The binder covered a largely helical surface of a tautomerase family protein from Bacteroidota, spanning two helical stretches and the loop that follows the second. The patch mixed exposed hydrophobic side chains with charged and polar groups.

Target sequence: MPLIRISLSDSYQQETIDLVSSAIHQALIDVFRIPKDDYFHIIECLNEKYLKYPETYLGIKHSSKIVYIHIFAAKGRTIKQKKLLYKAITDNINADASIPPNEVIILLNEIEGKENWSFGNGAIQNPKHI

Starting antibody Fv: VH: EVKLEESGAELVRPGASVTLSCAASGYTFTDYLIHWVKQPPVGGLEWIGTLLAERDIKAYNQNFKGRATLTADKSSSTAYMELRSLTSEDSAVYYCTRGERSKGEEPGAYRFAYWGQGTSVTVSS VL: DIQMTQSPSSLSASLGGKVTITCQSSQDISKYLGWYQHKPGKGPRLLIHYADKLAPDIPSRFSGSGSGRDYSFSISNLEPEDTATYYCLQKYEGPLTFGAGTKLELK

The predicted pose of the binder on its target:
């Protein structure tokens, strides 16, 4: 069910972008226990002039290699599960796509209730795994 | 036990192609990336590329793009690397190694802990 | 690309002694560095991960240290089996790059 938006530089090769997407999805499977086929990604490849970031934030360095990840997921996961997810996403992107861990920024938006999703046909569905 | 078993030594002529294999066992093949690494007779190791068999995603070092092709057979849990247009500079030992993925609390730091034994490729006229 | 400068290129040492090998990266790699032992006819063996952590089943006579751009690897109480080539590998940013290696021989 989660919807993920990925925003990164258009200087990344398509294959690298595909590995980033796969790395995020696997982390969601492993930590949030989503079904493997619940793969909803929007990938925004932007010219670097449209990616704004502080060069240093809270002691963490960023560059044009920055990867913004915005996750829309159902409410109900614990703080421990969220911490594990952020680490798994970051570790998987580094392992699979060779992107420095400090470049990965994650924002999790929780959505309360199945009535706040529509997967098509203008209707509320009742998926079993949210 | 995780094992990566590579194909046997190859003696090939310049301009030819070779296909190397890496048979995986002791884990679910499609859950992990396979990486390929070149060890020339002189100099350091060089990363060639990576394959995620589950989604057929392949990424290559620019030095090998256009000459290397990574594939897999999921039913036999085997990864393949084809090298084309061989020159004497391609004479090397070629390794496969498994990429790791994090399971939350498990450290991702064990990446590249499992390696094949290497395949020697000799390119001679 | 991140260059890894490994030194020395070769070493000779006595049984029971200690050796130290260094790697310097061309930029900060935040301890994303592994140390590998390589013997002919075998695949590389992971000894140290994350710059200073022992891999499973590796004797504590192997050690690593460092941060930023400067990393060290040491073997104490040298044994005959330690004759090998040793490599650092940076795992911070692609393309992944290795040091040129250090060939260790025991007298």
């Amino acid at each position: 069910m989660p919807l993920i938006r990925i925003s990164l530089s258009d200087s990344y090769q398509q294959e690298t972008i595909d590995l980033v997407s796969s790395a995020i999805h696997q982390a969601l499977i492993d930590v949030f226990r989503i079904p493997k086929d619940d793969y909803f990604h929007i990938i925004e490849c932007l010219n670097e002039k449209y990616l704004k970031y502080p060069e240093t934030y809270l002691g963490i360095k960023h560059s044009s290699k920055i990867v913004y990840i915005h996750i829309f997921a159902a409410k109900g996961r614990t703080i421990k599960q969220k911490k594990l997810l952020y680490k798994a996403i970051t570790d998987n992107i580094n392992a699979d796509a060779s992107i420095p861990p400090n470049e990965v920024i994650i924002l999790l938006n929780e959505i309360e209730g199945k009535e706040n999703w529509s997967f098509g046909n203008g209707a509320i569905q009742n998926p079993k795994h949210i | 036990e995780v094992k990566l078993e590579e194909s046997g030594a190859e003696l090939v002529r310049p301009g030819a192609s070779v296909t190397l294999s890496c048979a995986a066992s002791g884990y679910t093949f499609t859950d992990y990336l396979i990486h390929w690494v070149k060890q020339p007779p002189v100099g350091g190791l060089e990363w060639i590329g990576t394959l995620l068999a589950e989604r057929d995603i392949k990424a290559y070092n620019q030095n090998f793009k256009g000459r290397a092709t990574l594939t897999a057979d999921k039913s036999s849990s085997t990864a393949y690397m084809e090298l084309r247009s061989l020159t004497s500079e391609d004479s090397a030992v070629y390794y496969c190694t498994r990429g790791e993925r994090s399971k939350g609390e498990e450290p991702g730091a064990y990446r590249f802990a499992y390696w094949g034994q290497g395949t020697s490729v000799t390119v001679s006229s | 690309d991140i260059q890894m400068t490994q030194s020395p290129s070769s070493l000779s040492a006595s049984l029971g002694g200690k050796v130290t090998i260094t790697c310097q990266s061309s930029q900060d790699i935040s301890k994303y560095l592994g140390w590998y032992q390589h013997k002919p006819g075998k695949g590389p063996r992971l000894l140290i991960h994350y710059a200073d952590k022992l891999a499973p089943d590796i004797p504590s006579r192997f050690s690593g240290s460092g941060s930023g751009r400067d990393y060290s690897f040491s073997i104490s109480n040298l044994e005959p089996e330690d004759t090998a080539t040793y490599y650092c590998l940076q795992k911070y940013e692609g393309p992944l790059t290795f040091g040129a290696g250090t060939k260790l021989e025991l007298k």

Every structure and binding verdict here came from computation, and none from experiment. HC and LC mark the binder's heavy and light chains, each numbered sequentially rather than by an antibody scheme.

At the start, CDR-H2 lay against target D18, L19 and Y39, CDR-H3 reached across both helices, and CDR-L3 followed the target from N94 to N102.

## Candidate 1: HC E54L and R55S

Checked in silico, HC E54L with HC R55S looked like a large downgrade from the starting design. HC R55 had rested against target Y39, while HC E54 only grazed target Q26. The variant could not be placed reliably, so the lost packing against the tyrosine was only a possible cause.

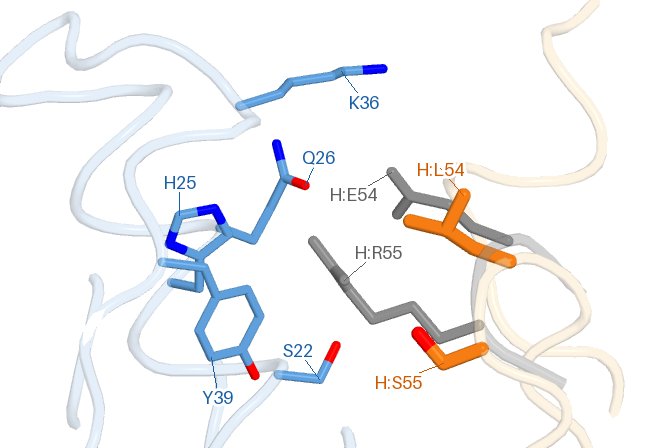
HC R55S and E54L near target S22, H25, Q26, K36 and Y39, with old side chains gray, new ones orange and target residues blue. Each close-up shows one of several predicted models, with close polar atoms joined by dashes; some don't hold up in repeat predictions, and the text doesn't count them.

## Candidate 2: HC R101N and LC E93V

HC R101N with LC E93V was predicted to make binding far worse. HC R101 had formed a salt bridge with target D96 and a hydrogen bond to target S22, and LC E93 had paired with target K65. No dependable pose emerged, but removing two complementary charges at once was a plausible explanation.

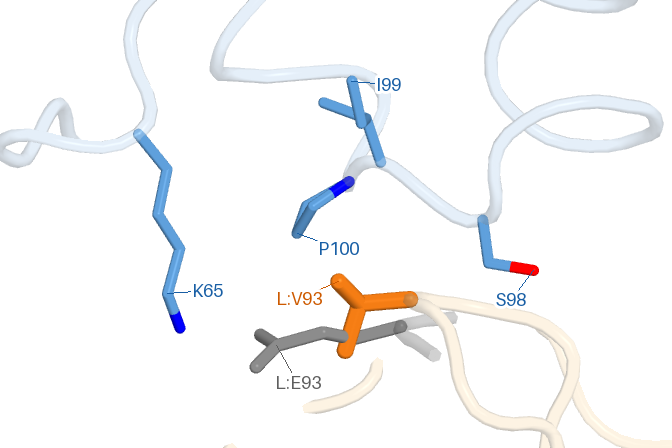
LC E93V, laid onto the earlier pose, beside target K65, S98, I99 and P100.

## Candidate 3: HC K103P and LC L96G

The form with HC K103P and LC L96G gripped less tightly in the model. Proline still touched target D30 but could not keep the lysine's salt bridge, and glycine gave up a faint contact with target S98. The backbone hydrogen bond from HC S102 to target N92 also disappeared, perhaps because the adjacent proline constrained the loop.

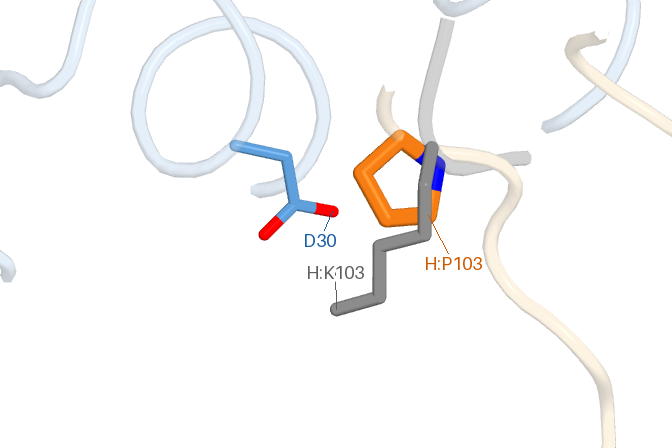
HC K103P beside target D30.

## Candidate 4: HC S102F and LC Y92W

On computation, HC S102F with LC Y92W came out as an upgrade, replacing the starting design as the running best. HC F102 lay against target A88, where serine had touched target D91. LC W92 stayed on target P100 and P101 and traded a hydrogen bond to target N102 for packing. Both positions kept their backbone hydrogen bonds, suggesting that one or both larger side chains added useful surface without disturbing the main chain.

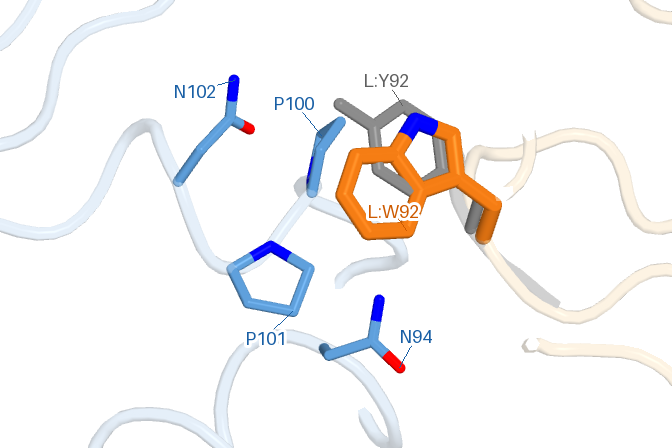
LC Y92W against target N94, P100, P101 and N102.

## Candidate 5: HC Y110E and LC G94K

The prediction for HC Y110E with LC G94K was much weaker binding than the running best. HC position 110 had no lasting contact in either form. LC G94 had bonded to target S98 backbone to backbone; lysine lost that bond, although it reached the backbone of target D96 and touched target A97 and S98. A side chain here may have prevented the main chains from meeting.

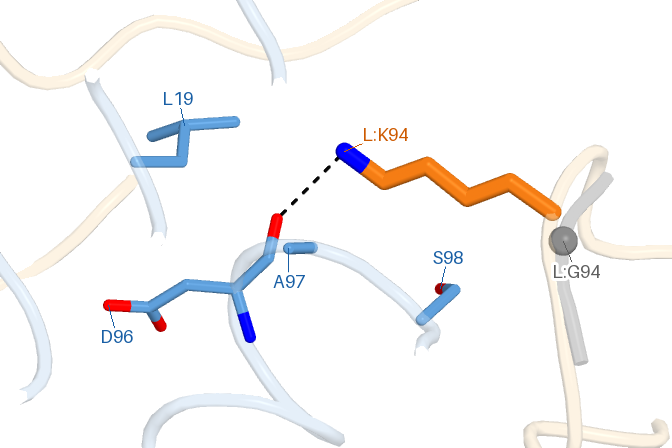
LC G94K among target L19, D96, A97 and S98.

## Candidate 6: LC K91Q and G94N

The form carrying LC K91Q and LC G94N had a looser predicted grip. LC position 91 merely brushed target N94 before and after. Asparagine hydrogen-bonded to target S98 and packed against it, but this apparently did not replace the glycine's bond between backbones.

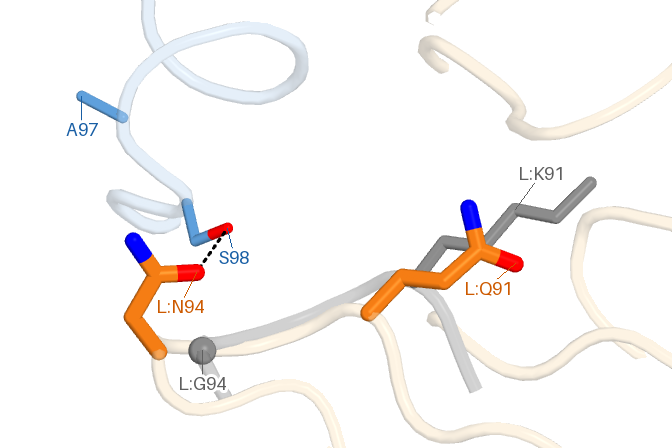
LC G94N and K91Q with target A97 and S98.

## Candidate 7: HC G108V and LC K91V

Tested in silico, HC G108V with LC K91V looked like an upgrade, and both swaps were kept. HC V108 packed against target D91, which glycine had scarcely reached, and LC V91 made a backbone hydrogen bond to target N94. HC L52 also settled onto target L19. The branched valines may have steadied their loops, though their contributions could not be separated.

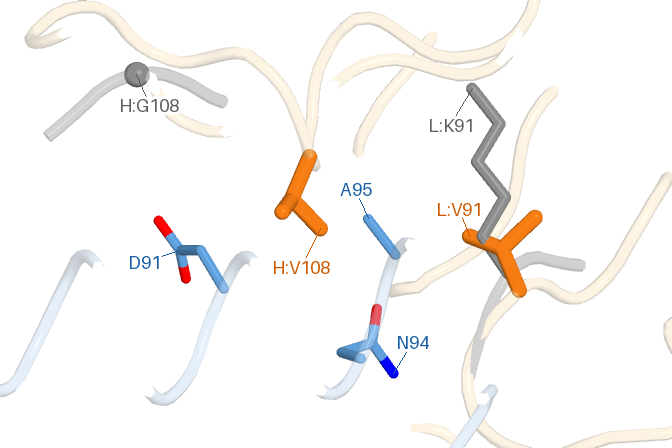
LC K91V and HC G108V with target D91, N94 and A95.

## Candidate 8: HC K58A and P107S

HC K58A with HC P107S improved predicted binding and gave the next running best. HC position 58 remained at the fringe of target E15, and neither residue at HC position 107 held a contact. The contacts did not explain the gain.

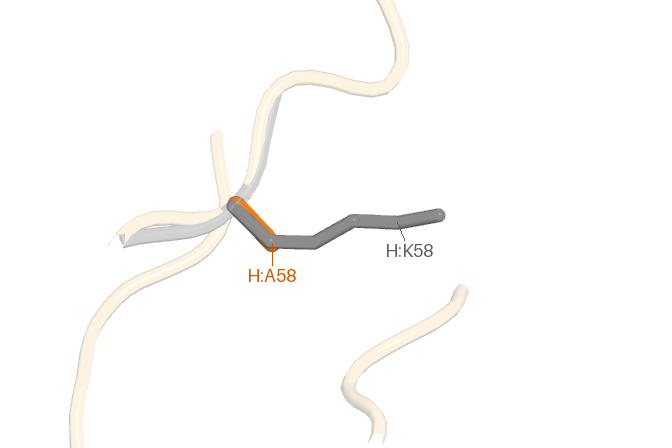
HC K58A, with no target residue near enough to draw.

## Candidate 9: HC R111L and LC E93W

The HC R111L, LC E93W form was modelled to grip about as tightly as the running best, and was not adopted. Leucine lost the arginine's hydrogen bonds to target N94 and its contact with target A95. Tryptophan gave up the salt bridge to target K65 but spread onto target Y12, I99 and E103. The broader packing may have offset the polar losses.

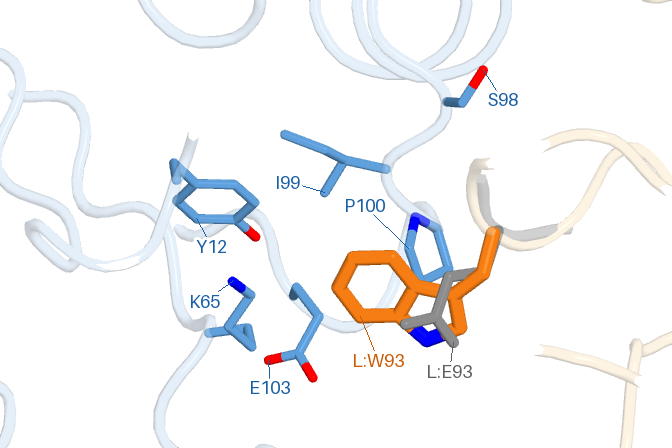
LC E93W with target Y12, K65, S98, I99, P100 and E103.

## Candidate 10: HC Y110K and A113D

In the calculation, HC Y110K with HC A113D emerged as an upgrade and was carried forward. Neither position held a target contact before or after, so the effect was probably indirect, through the shape of CDR-H3. HC G104 gained a backbone hydrogen bond to target K87, HC E105 met target L84, and HC L33 met target A95. In exchange, some packing on target E15, Q26 and Y39 was lost.

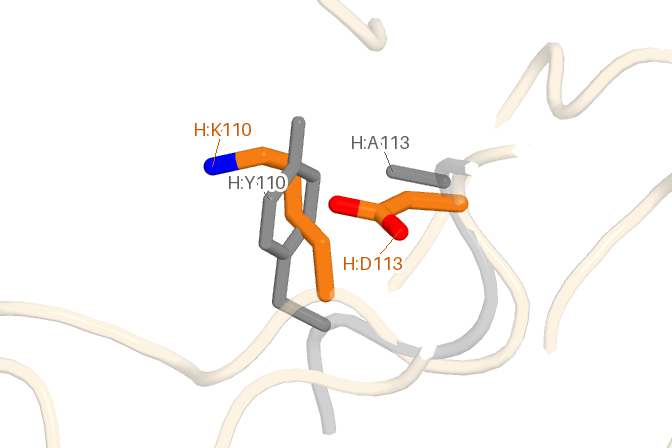
HC Y110K and A113D, with no target residue within drawing range.

## Candidate 11: HC R55Y and LC G94H

HC R55Y with LC G94H was expected to weaken binding greatly. Tyrosine replaced a hydrogen bond to target S22 with packing on target S22 and H25 and a bond to target Q26. Histidine bonded to target S98, but the glycine's main-chain pairing was gone, as was the bond from LC V91 to target N94. Disturbance of CDR-L3 would fit the earlier swaps of this glycine, although the tyrosine could have contributed.

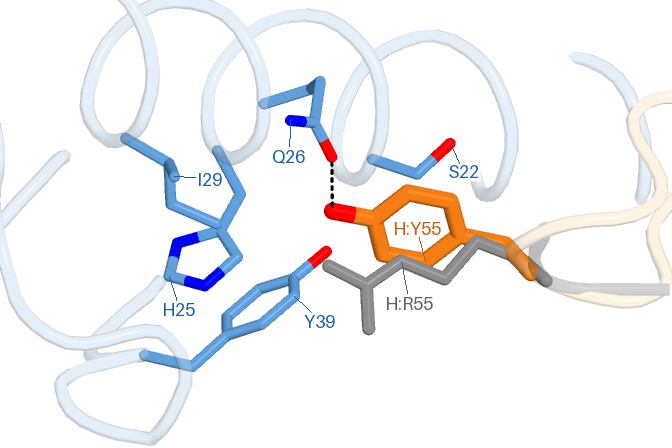
HC R55Y with target S22, H25, Q26, I29 and Y39.

## Candidate 12: HC R101S and LC L96K

With HC R101S and LC L96K, the binder's computed grip was far looser. The short serine lost both the salt bridge to target D96 and the contact with target A95, and HC F102 came away from target L84, K87 and A88. LC K96 turned a glancing contact with target S98 into a hydrogen bond, seemingly too little to compensate.

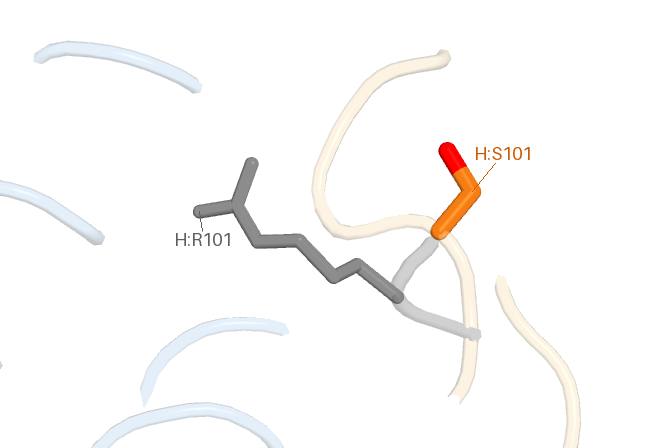
HC R101S, with the old binder laid onto the new pose and no target residue close enough to show.

## Candidate 13: HC L33F and R101V

Checked computationally, HC L33F with HC R101V looked like a severe downgrade. Both original residues had converged on target A95 and D96, and the variant yielded no trustworthy pose. Valine could not pair with the aspartate, which again pointed to the arginine, though the bulkier phenylalanine might also have interfered.

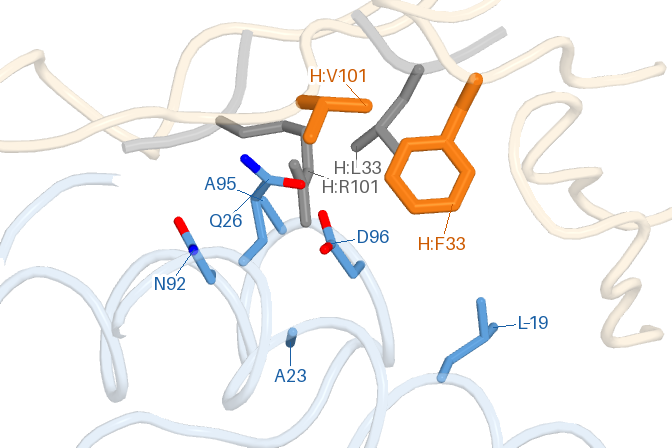
HC R101V and L33F with target L19, A23, Q26, N92, A95 and D96.

## Candidate 14: HC L33F and F102W

HC L33F with HC F102W made predicted binding far worse. HC F102 had lain along target L84, K87, A88 and D91; tryptophan touched only target N92 and lost the backbone bond to it. HC F33 kept target D96 but exchanged target A95 for L19. CDR-H3 also lost hydrogen bonds to target K87 and N94, suggesting that extra bulk at one or both positions displaced the loop.

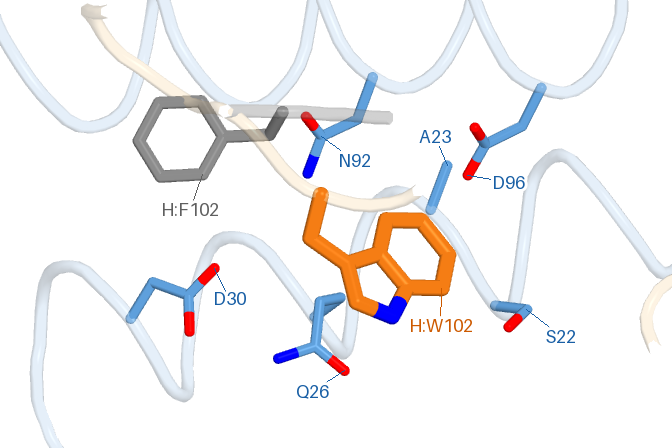
HC F102W, with the old binder laid onto the new pose, near target S22, A23, Q26, D30, N92 and D96.

## Candidate 15: HC A59H and E105D

The HC A59H, HC E105D form held on about as tightly in the prediction, leaving the running best unchanged. Where alanine had only skimmed the surface, histidine packed on target L19, A97 and S98 and hydrogen-bonded to target D96, A97 and S98. The shorter aspartate largely lost the glutamate's contact with target L84. The two effects may have cancelled, or both may have been small.

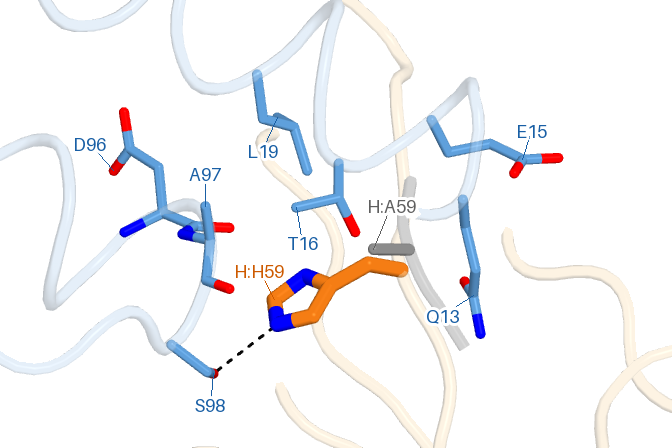
HC A59H with target Q13, E15, T16, L19, D96, A97 and S98.

## The overall best design

Candidate 10 was the overall best, with a confidently modelled interface and far better predicted binding than the start. It carried HC K58A, S102F, P107S, G108V, Y110K and A113D, together with LC K91V and Y92W.

Final sequence: VH: EVKLEESGAELVRPGASVTLSCAASGYTFTDYLIHWVKQPPVGGLEWIGTLLAERDIAAYNQNFKGRATLTADKSSSTAYMELRSLTSEDSAVYYCTRGERFKGEESVAKRFDYWGQGTSVTVSS VL: DIQMTQSPSSLSASLGGKVTITCQSSQDISKYLGWYQHKPGKGPRLLIHYADKLAPDIPSRFSGSGSGRDYSFSISNLEPEDTATYYCLQVWEGPLTFGAGTKLELK

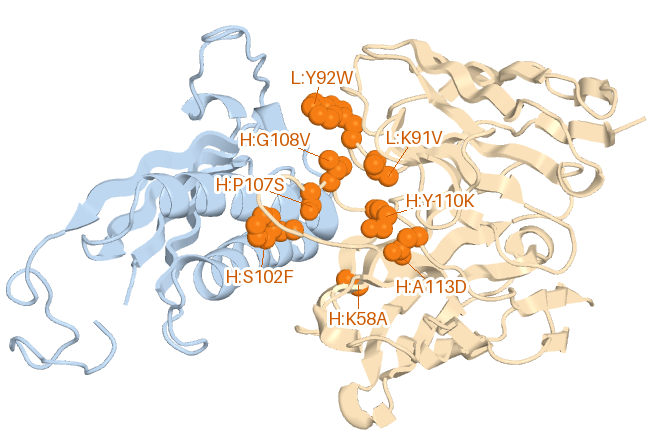
The final complex, with the target pale blue, the binder pale orange and side chains that differ from the start as orange spheres.

## What this target wanted

Because swaps always came in pairs, preferences at single positions remained inferences. The predictions favored arginine at HC 101, long and charged enough to pair with target D96, and glycine at LC 94, letting the backbone meet target S98. Every candidate that replaced either fared worse.

Around these anchors, they favored phenylalanine at HC 102 along the target helix from L84 to D91, tryptophan at LC 92 over target P100 and P101, and valines at HC 108 and LC 91. Lysine at HC 110 with aspartate at HC 113 helped without steady contact, whereas HC R111 and LC E93 could be exchanged together for hydrophobic residues with little net change.

The predictions argued against enlarging HC L33 or F102, replacing HC R55, or putting proline at HC 103, at least in the pairs tried. They favored added packing that preserved the central salt bridge and backbone hydrogen bonds.